Researcher: The target is a DUF2188 domain-containing protein from Pseudonocardiaceae: MRGDVETYFEGGRWKNKVEGNDLASSSHLTKDDARTNGREMAIAHAVDHIVRDRDGTISEHEVYPRGRDPHTLPR

The starting binder is a nanobody: QWQLVESGGGLVQAGGSLRLSCTASGFTFSTRVTGWYRQTAGNEREWVAFILSNGFLTYADSVKGRFTISRDNAKNTVYLQMNSLKPEDTAVYYCAAFDLVPLWSSWGQGTPVTVSS

A model of the two together, with the target as the first chain:
């Protein structure tokens, strides 16, 4: 979906990209750093977080509630 | 007790500037995710700008190039510098902070900004 955050491997680095944008939003040496950064972004933006392995296969998909959901982030 | 207090909102002419401040007490911004949301009447709250735990900055497309987020850890304060303001920036602006481990968040009471044409 437009705005979702994708964590993926490209050009020797792990990157985060906002769906609908042409360029990566961030670049990291390790998968863990990129995944953490991407998850933070997805939570702040209230969008999905998709993580791809090096071969392009989706290995993680987390959904974060949009503002109409009565659930709030934990206090 | 944990609190976030926003200040700096007000009435400004289109093309003008405001700087919002948000000071935390009871916890430190430090390496936490911190940033700003805004909400217009009758609409869902939308994100504006955030500083991620590794220092990366993210801005909504509607504010890129006009707004700048920054943090002063010594003052435990996060800022939103808003330049070239437009009437559509009129909203209540909320400061927020969160961690992932443990999953935790805090929100301010909001500071209203009105941009007149």
């Amino acid at each position: 979906m437009r705005g979702d955050v994708e964590t993926y491997f490209e050009g020797g680095r792990w990157k985060n990209k906002v769906e609908g944008n042409d360029l990566a939003s961030s670049s990291h040496l390790t998968k863990d750093d990129a995944r953490t950064n991407g998850r933070e972004m997805a939570i702040a933006h209230a969008v999905d977080h998709i993580v791809r392995d090096r071969d392009g296969t989706i290995s993680e998909h987390e959904v974060y509630p949009r503002g109409r959901d009565p659930h709030t982030l934990p206090r | 007790q944990w609190q976030l207090v926003e200040s700096g909102g007000g009435l400004v002419q289109a093309g003008g500037s405001l700087r919002l401040s948000c000071t935390a007490s009871g916890f430190t911004f430090s390496t936490r995710v911190t940033g700003w949301y805004r909400q217009t009447a009758g609409n869902e709250r939308e994100w504006v700008a955030f500083i991620l735990s590794n220092g990366f900055l993210t801005y909504a497309d509607s504010v890129k190039g006009r707004f700048t987020i920054s943090r002063d850890n010594a003052k435990n304060t996060v800022y939103l510098q808003m330049n070239s303001l437009k009437p559509e920036d009129t909203a209540v602006y909320y400061c927020a902070a969160f961690d992932l481990v443990p999953l935790w968040s805090s929100w301010g009471q909001g500071t209203p900004v009105t941009v007149s044409s």

Where do they meet?

Modeller: The structures and the effect of each change are computed predictions, not measurements. Numbering is sequential along each chain, not by an antibody scheme, and residues are the binder's unless I say target.

The site centres on a target helix. V33, L52, S53 and L100 surround target E40, while Y37, F50 and F98 meet target A44, and W47 and T58 meet target H45. CDR3 also touches target R39 and I43.

Researcher: Take F56L+T58E in CDR2. F56 rests on target S26, in a strand, and T58 hydrogen-bonds to target H45. Is predicted binding diminished?

Modeller: No, it is about the same, so the starting design remains the current lead. E58 keeps the hydrogen bond and reaches target M41, while L56 only grazes target N37. Gains and losses may cancel.

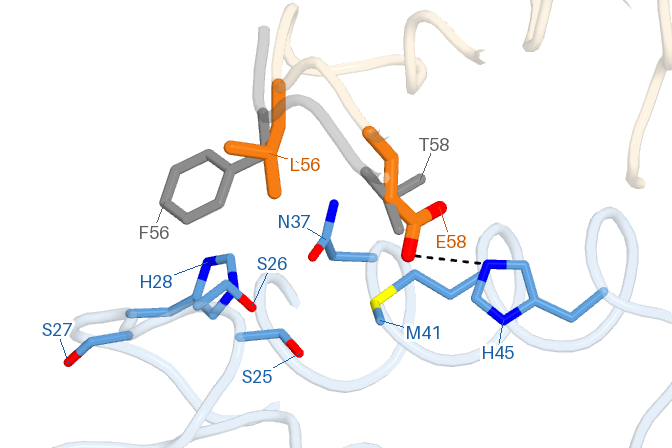
F56L+T58E near target S26, M41 and H45, with old side chains gray, new ones orange and target residues blue. Each close-up shows one of several predicted models, with close polar atoms joined by dashes; the discussion ignores those that don't recur across predictions.

Researcher: L100, in CDR3, lies against target R39 and E40. With F56S+L100N, would the complex be more or less stable?

Modeller: Less stable, in the prediction. The binder shifts, S56 hardly reaches target N37, and N100 makes only a backbone hydrogen bond to target R39. Losing two hydrophobic side chains probably costs packing.

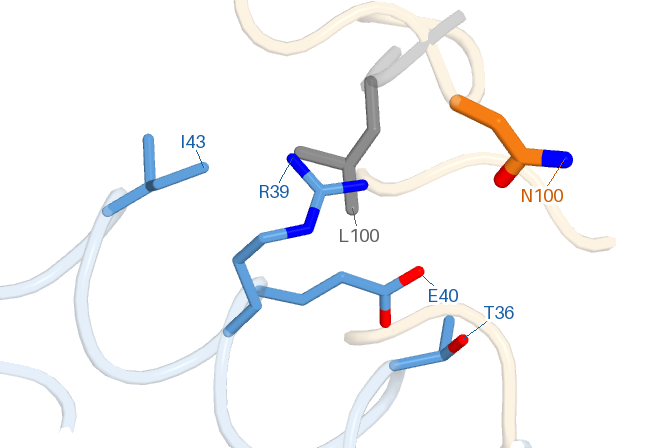
L100N beside target R39, E40 and I43.

Researcher: L52 touches target E40 and M41. What is the net effect of L52F+T58E?

Modeller: A predicted gain in binding, and this becomes the current lead. F52 covers the same residues, E58 bonds to target H45, and L103 now meets target I43. The ring may fit the helix better, though neither change appears alone.

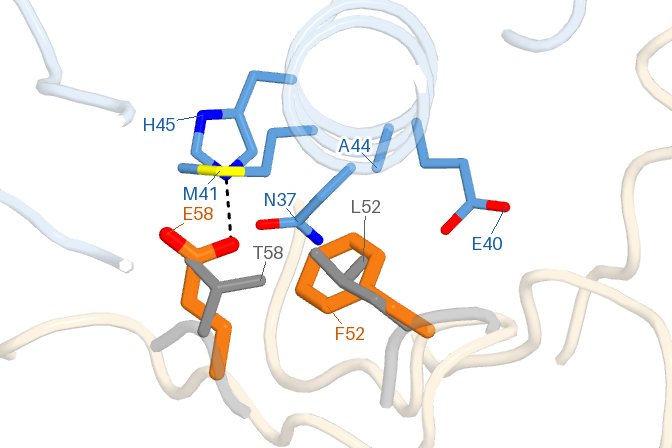
L52F+T58E beside target E40, M41 and H45.

Researcher: S53 hydrogen-bonds to target E40, and F56 now rests on target S26 and H28. Is S53T+F56L an improvement over the current lead?

Modeller: Yes, a predicted improvement, and both changes carry forward. T53 keeps the backbone and side-chain hydrogen bonds and adds packing against target E40, plausibly through its extra methyl group. L56 only brushes the strand, so close contact there seems dispensable.

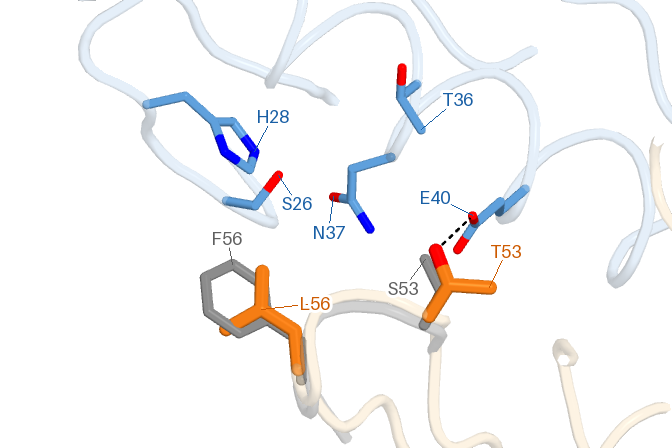
S53T+F56L near target S26, H28 and E40.

Researcher: Neither L57 nor S105 has a steady target contact. Would L57T+S105K make a stronger or weaker binder?

Modeller: Weaker, as modelled. K105 skims target D69 and P70. Some packing appears elsewhere, but the hydrogen bonds from Y37 to target A44 and from L100 to target R39 disappear, which may outweigh it.

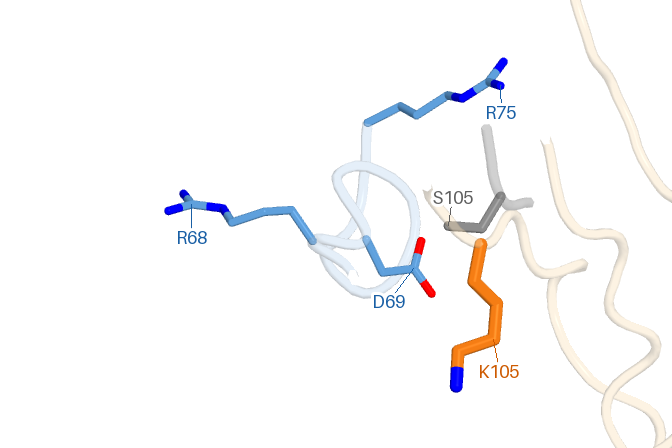
S105K near target R68, D69 and R75.

Researcher: T53 and L100 both touch target E40, and L100 has that backbone bond to target R39. Is T53R+L100H neutral for binding?

Modeller: No, it is predicted to be highly detrimental. Yet R53 forms a salt bridge with target E40, and H100 lies against target R39 and I43. Position 100 loses its backbone bond, but the contacts don't explain so large a drop.

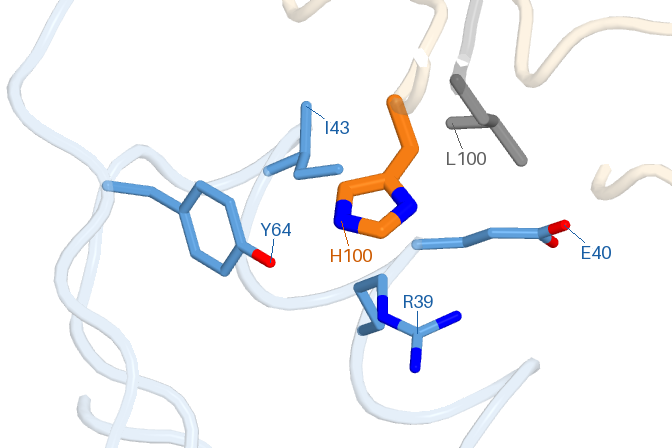
L100H among target R39, E40, I43 and Y64.

Researcher: F50 covers target A44, while L56 lightly touches target S26, H28 and N37. Does F50E+L56I diminish binding?

Modeller: Yes, predicted binding falls sharply, and the binder can't be placed reliably. A likely cause is putting a charge where a ring covered alanine's methyl group, although L56I may contribute.

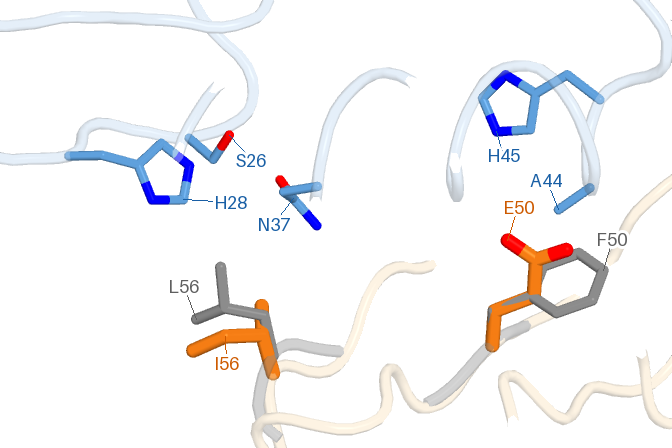
F50E+L56I laid onto the earlier pose, near target H28, A44 and H45.

Researcher: N54 grazes target H28 and N37, F98 touches target I43, and L103 touches target I43 and Y64. Would N54R+F98Y+L103Y make the complex more or less stable?

Modeller: Less stable, by the prediction, even though R54 gains a salt bridge to target D33. Both tyrosines meet target I43, and Y103 trades target Y64 for R66. Hydroxyl groups may suit this hydrophobic patch poorly.

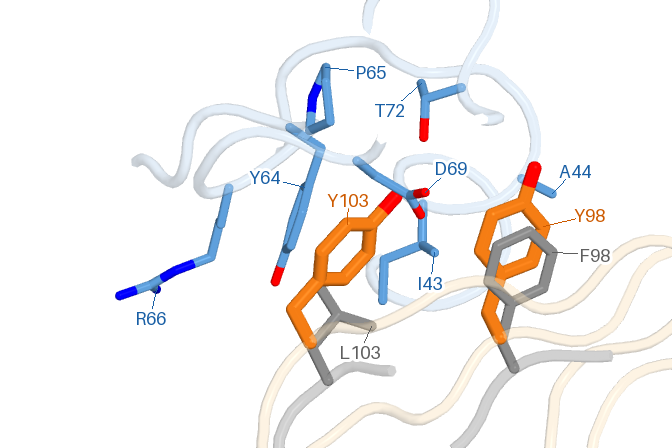
F98Y+L103Y near target I43, Y64 and R66.

Researcher: F50 and F98 cover target A44 and I43, respectively. What is the net effect of F50E+F98R?

Modeller: A large predicted loss in binding, with no trustworthy arrangement to read contacts from. Both changes bring charge to nonpolar target residues, where shedding water would probably be costly.

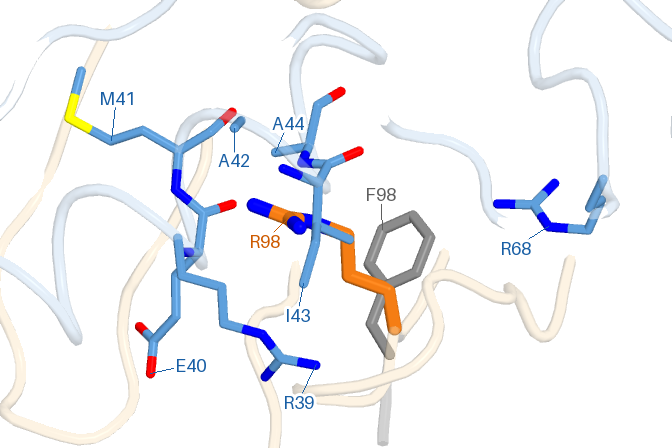
F98R laid onto the earlier pose, near target I43 and A44.

Researcher: V33 touches target E40, F98 target I43, and W104 target R75. Does V33K+F98E+W104N improve on the current lead?

Modeller: No, it is predicted to be a long step backward, and no dependable complex emerges. Lysine near a glutamate looks attractive, but replacing three hydrophobic side chains likely removes too much packing.

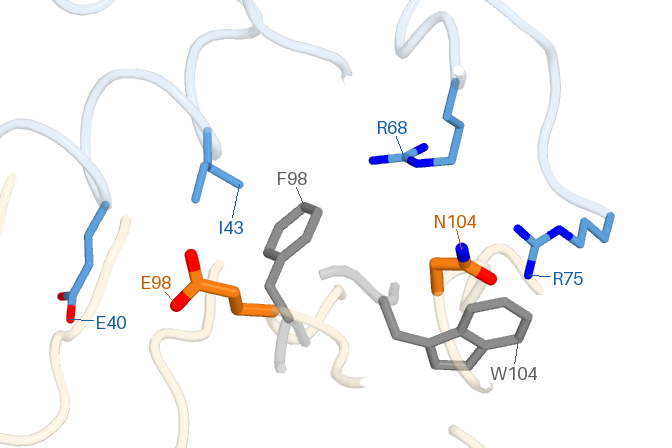
F98E+W104N laid onto the earlier pose, near target I43 and R75.

Researcher: F52 spans target E40 and M41, and W104 leans on target R75. Would you call F52H+W104Q stronger or weaker?

Modeller: Weaker, in the prediction. H52 keeps both contacts and adds a hydrogen bond to target E40, but Q104 has no steady partner. Tryptophan's broad ring suits arginine, and the new bond may not repay its loss.

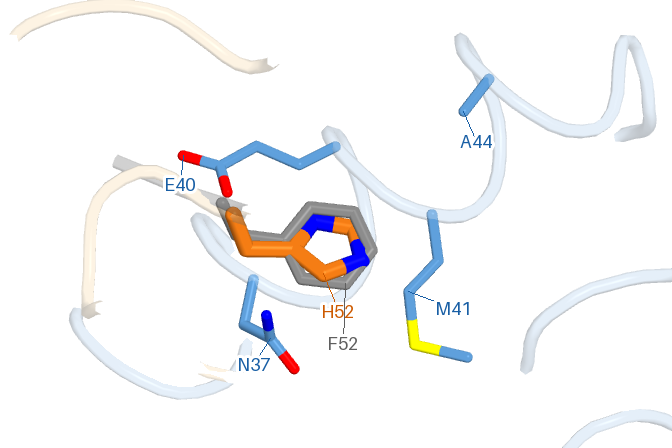
F52H beside target E40 and M41.

Researcher: L56 brushes the strand, L100 meets target R39 and E40, and S105 has no steady contact. Is L56Y+L100I+S105D neutral?

Modeller: No, it is computed to be detrimental. Y56 rests on the strand and bonds to the backbone of target S27, I100 adds packing against target R39 and I43, and D105 grazes target R68. The binder also shifts. These added contacts don't explain the loss.

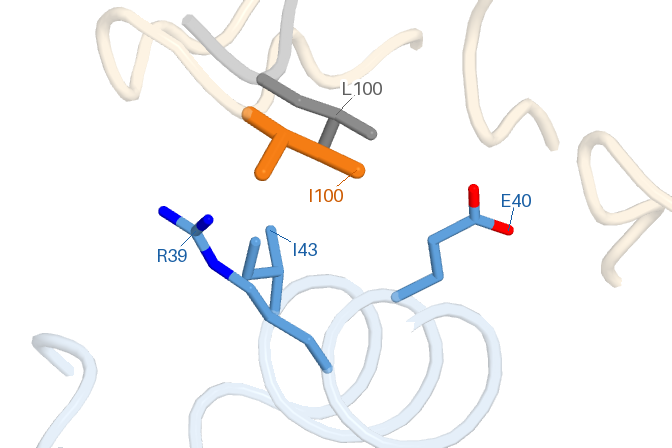
L100I beside target R39, E40 and I43.

Researcher: F98 sits against target I43, while V101 and S105 lack steady partners. Is binding diminished in F98I+V101D+S105Y?

Modeller: No, predicted binding is enhanced, and this becomes the current lead. I98 still touches target I43, D101 forms a salt bridge with target R39, and Y105 lies against target I43 and hydrogen-bonds to its backbone. Giving two idle positions complementary partners probably helps, though the three changes can't be separated.

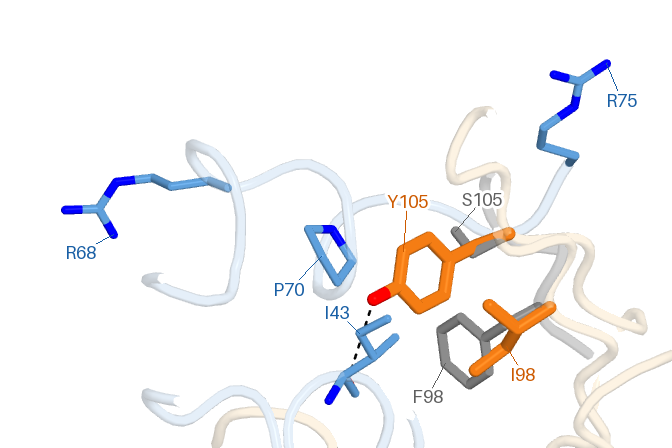
F98I+S105Y near target I43, R68 and P70.

Researcher: F50 covers target A44, F52 covers target E40 and M41, and N54 skims target H28 and N37. Would F50Y+F52L+N54S leave the complex more or less stable?

Modeller: Less stable, as modelled. Y50 spreads over target M41, A44 and H45 and bonds to that histidine, while E58 loses its own bond there. L52 trades target M41 for N37, and S54 makes only glancing contact. The tyrosine may simply displace an existing bond, while leucine covers the helix less well.

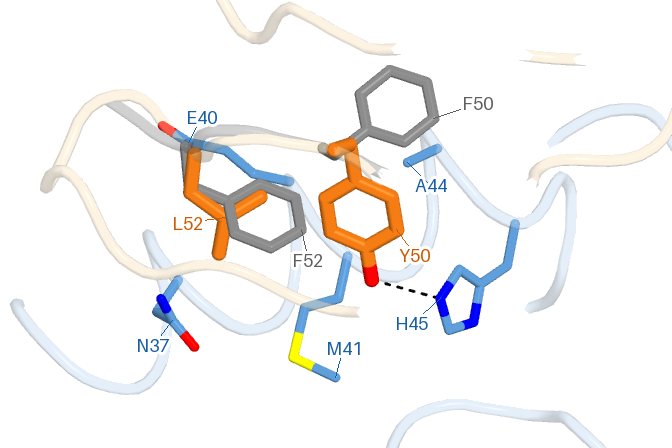
F50Y+F52L beside target M41, A44 and H45.

Researcher: T53 holds target E40, and D101 pairs with target R39. What is the net effect of T53S+D101S?

Modeller: A net loss in predicted binding. S53 keeps the hydrogen bonds but loses the packing, S101 has no steady partner, and L100 loses its backbone bond to target R39. That fits a role for the methyl group, the salt bridge or both.

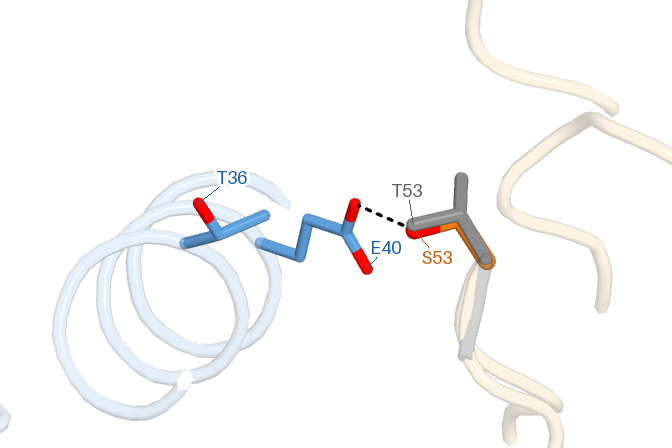
T53S beside target T36 and E40.

Researcher: E58 bonds to target H45, L100 meets target R39 and E40, and W104 rests on target R75. Is E58V+L100Y+W104D an improvement?

Modeller: No, the prediction is a major step backward, and the binder's placement becomes uncertain. Valine's side chain can't hydrogen-bond, tyrosine may crowd the helix, and aspartate lacks tryptophan's surface. Any of these could be responsible.

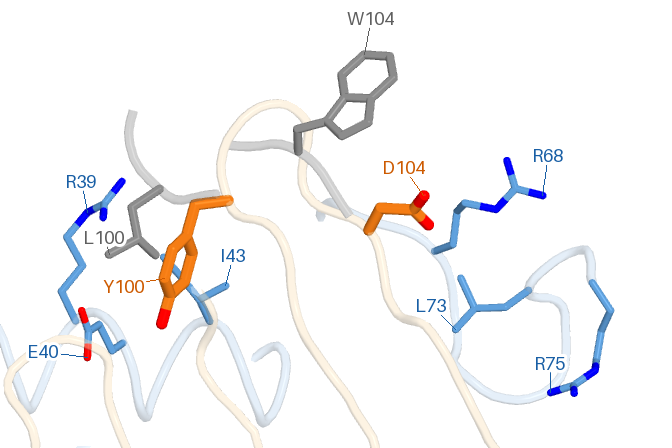
L100Y+W104D laid onto the earlier pose, near target R39, E40 and R75.

Researcher: With F52 against target E40 and M41, and E58 bonded to target H45, would F52N+E58Q bind more strongly or more weakly?

Modeller: Far more weakly, by the prediction, with no reliable docking. Glutamine can still hydrogen-bond, so I suspect the lost ring, but the lost charge could matter too.

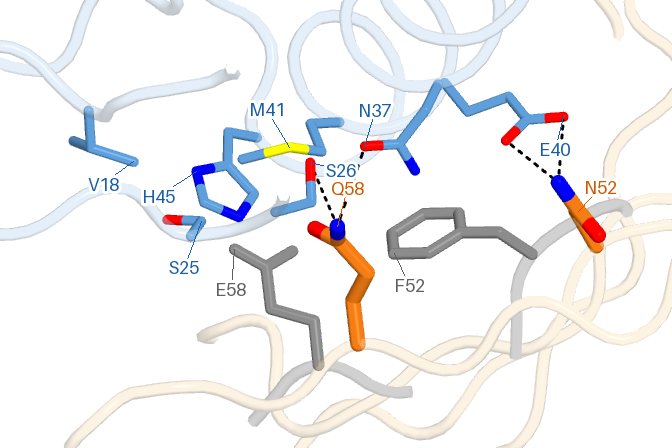
F52N+E58Q laid onto the earlier pose, near target E40, M41 and H45.

Researcher: Which design comes out best overall?

Modeller: The one carrying L52F+S53T+F56L+T58E+F98I+V101D+S105Y. It is predicted to bind far better than the start, with moderate confidence in its interface. Its sequence is: QWQLVESGGGLVQAGGSLRLSCTASGFTFSTRVTGWYRQTAGNEREWVAFIFTNGLLEYADSVKGRFTISRDNAKNTVYLQMNSLKPEDTAVYYCAAIDLDPLWYSWGQGTPVTVSS

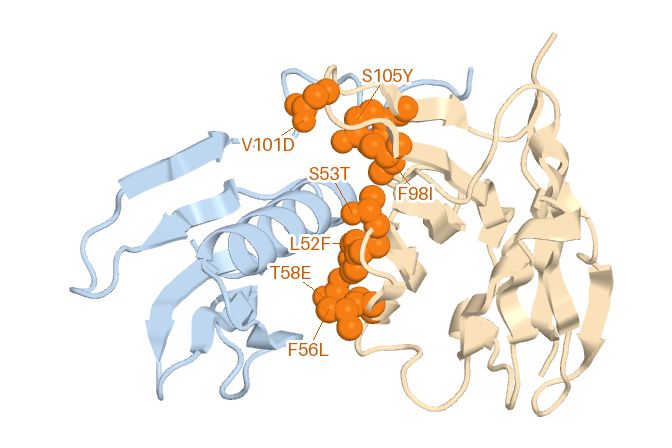
The whole final complex, with the target pale blue, the binder pale orange and side chains that differ from the start as orange spheres.

Researcher: So what does this target want from a binder?

Modeller: The predictions favor hydrophobic cover along the target helix from R39 to H45, supported by well-placed polar partners. In CDR2, that means phenylalanines at 50 and 52 over target A44 and M41, a threonine at 53 that both bonds to and packs against target E40, and a hydrogen-bonding residue such as glutamate at 58 for target H45. V33, Y37 and W47 complete that face.

In CDR3, they favor aliphatic side chains at 98 and 103 around target I43, leucine at 100 against target E40, an acid at 101 for target R39, tryptophan at 104 on target R75, and tyrosine at 105 to reach both the side chain and backbone of target I43.

They disfavor designs that put charge at 50 or 98, or small polar residues at 52, 100 or 104. An extra salt bridge or closer contact with the target's strand does not by itself ensure better predicted binding. Because every design combines changes, each preference for a single position remains an inference.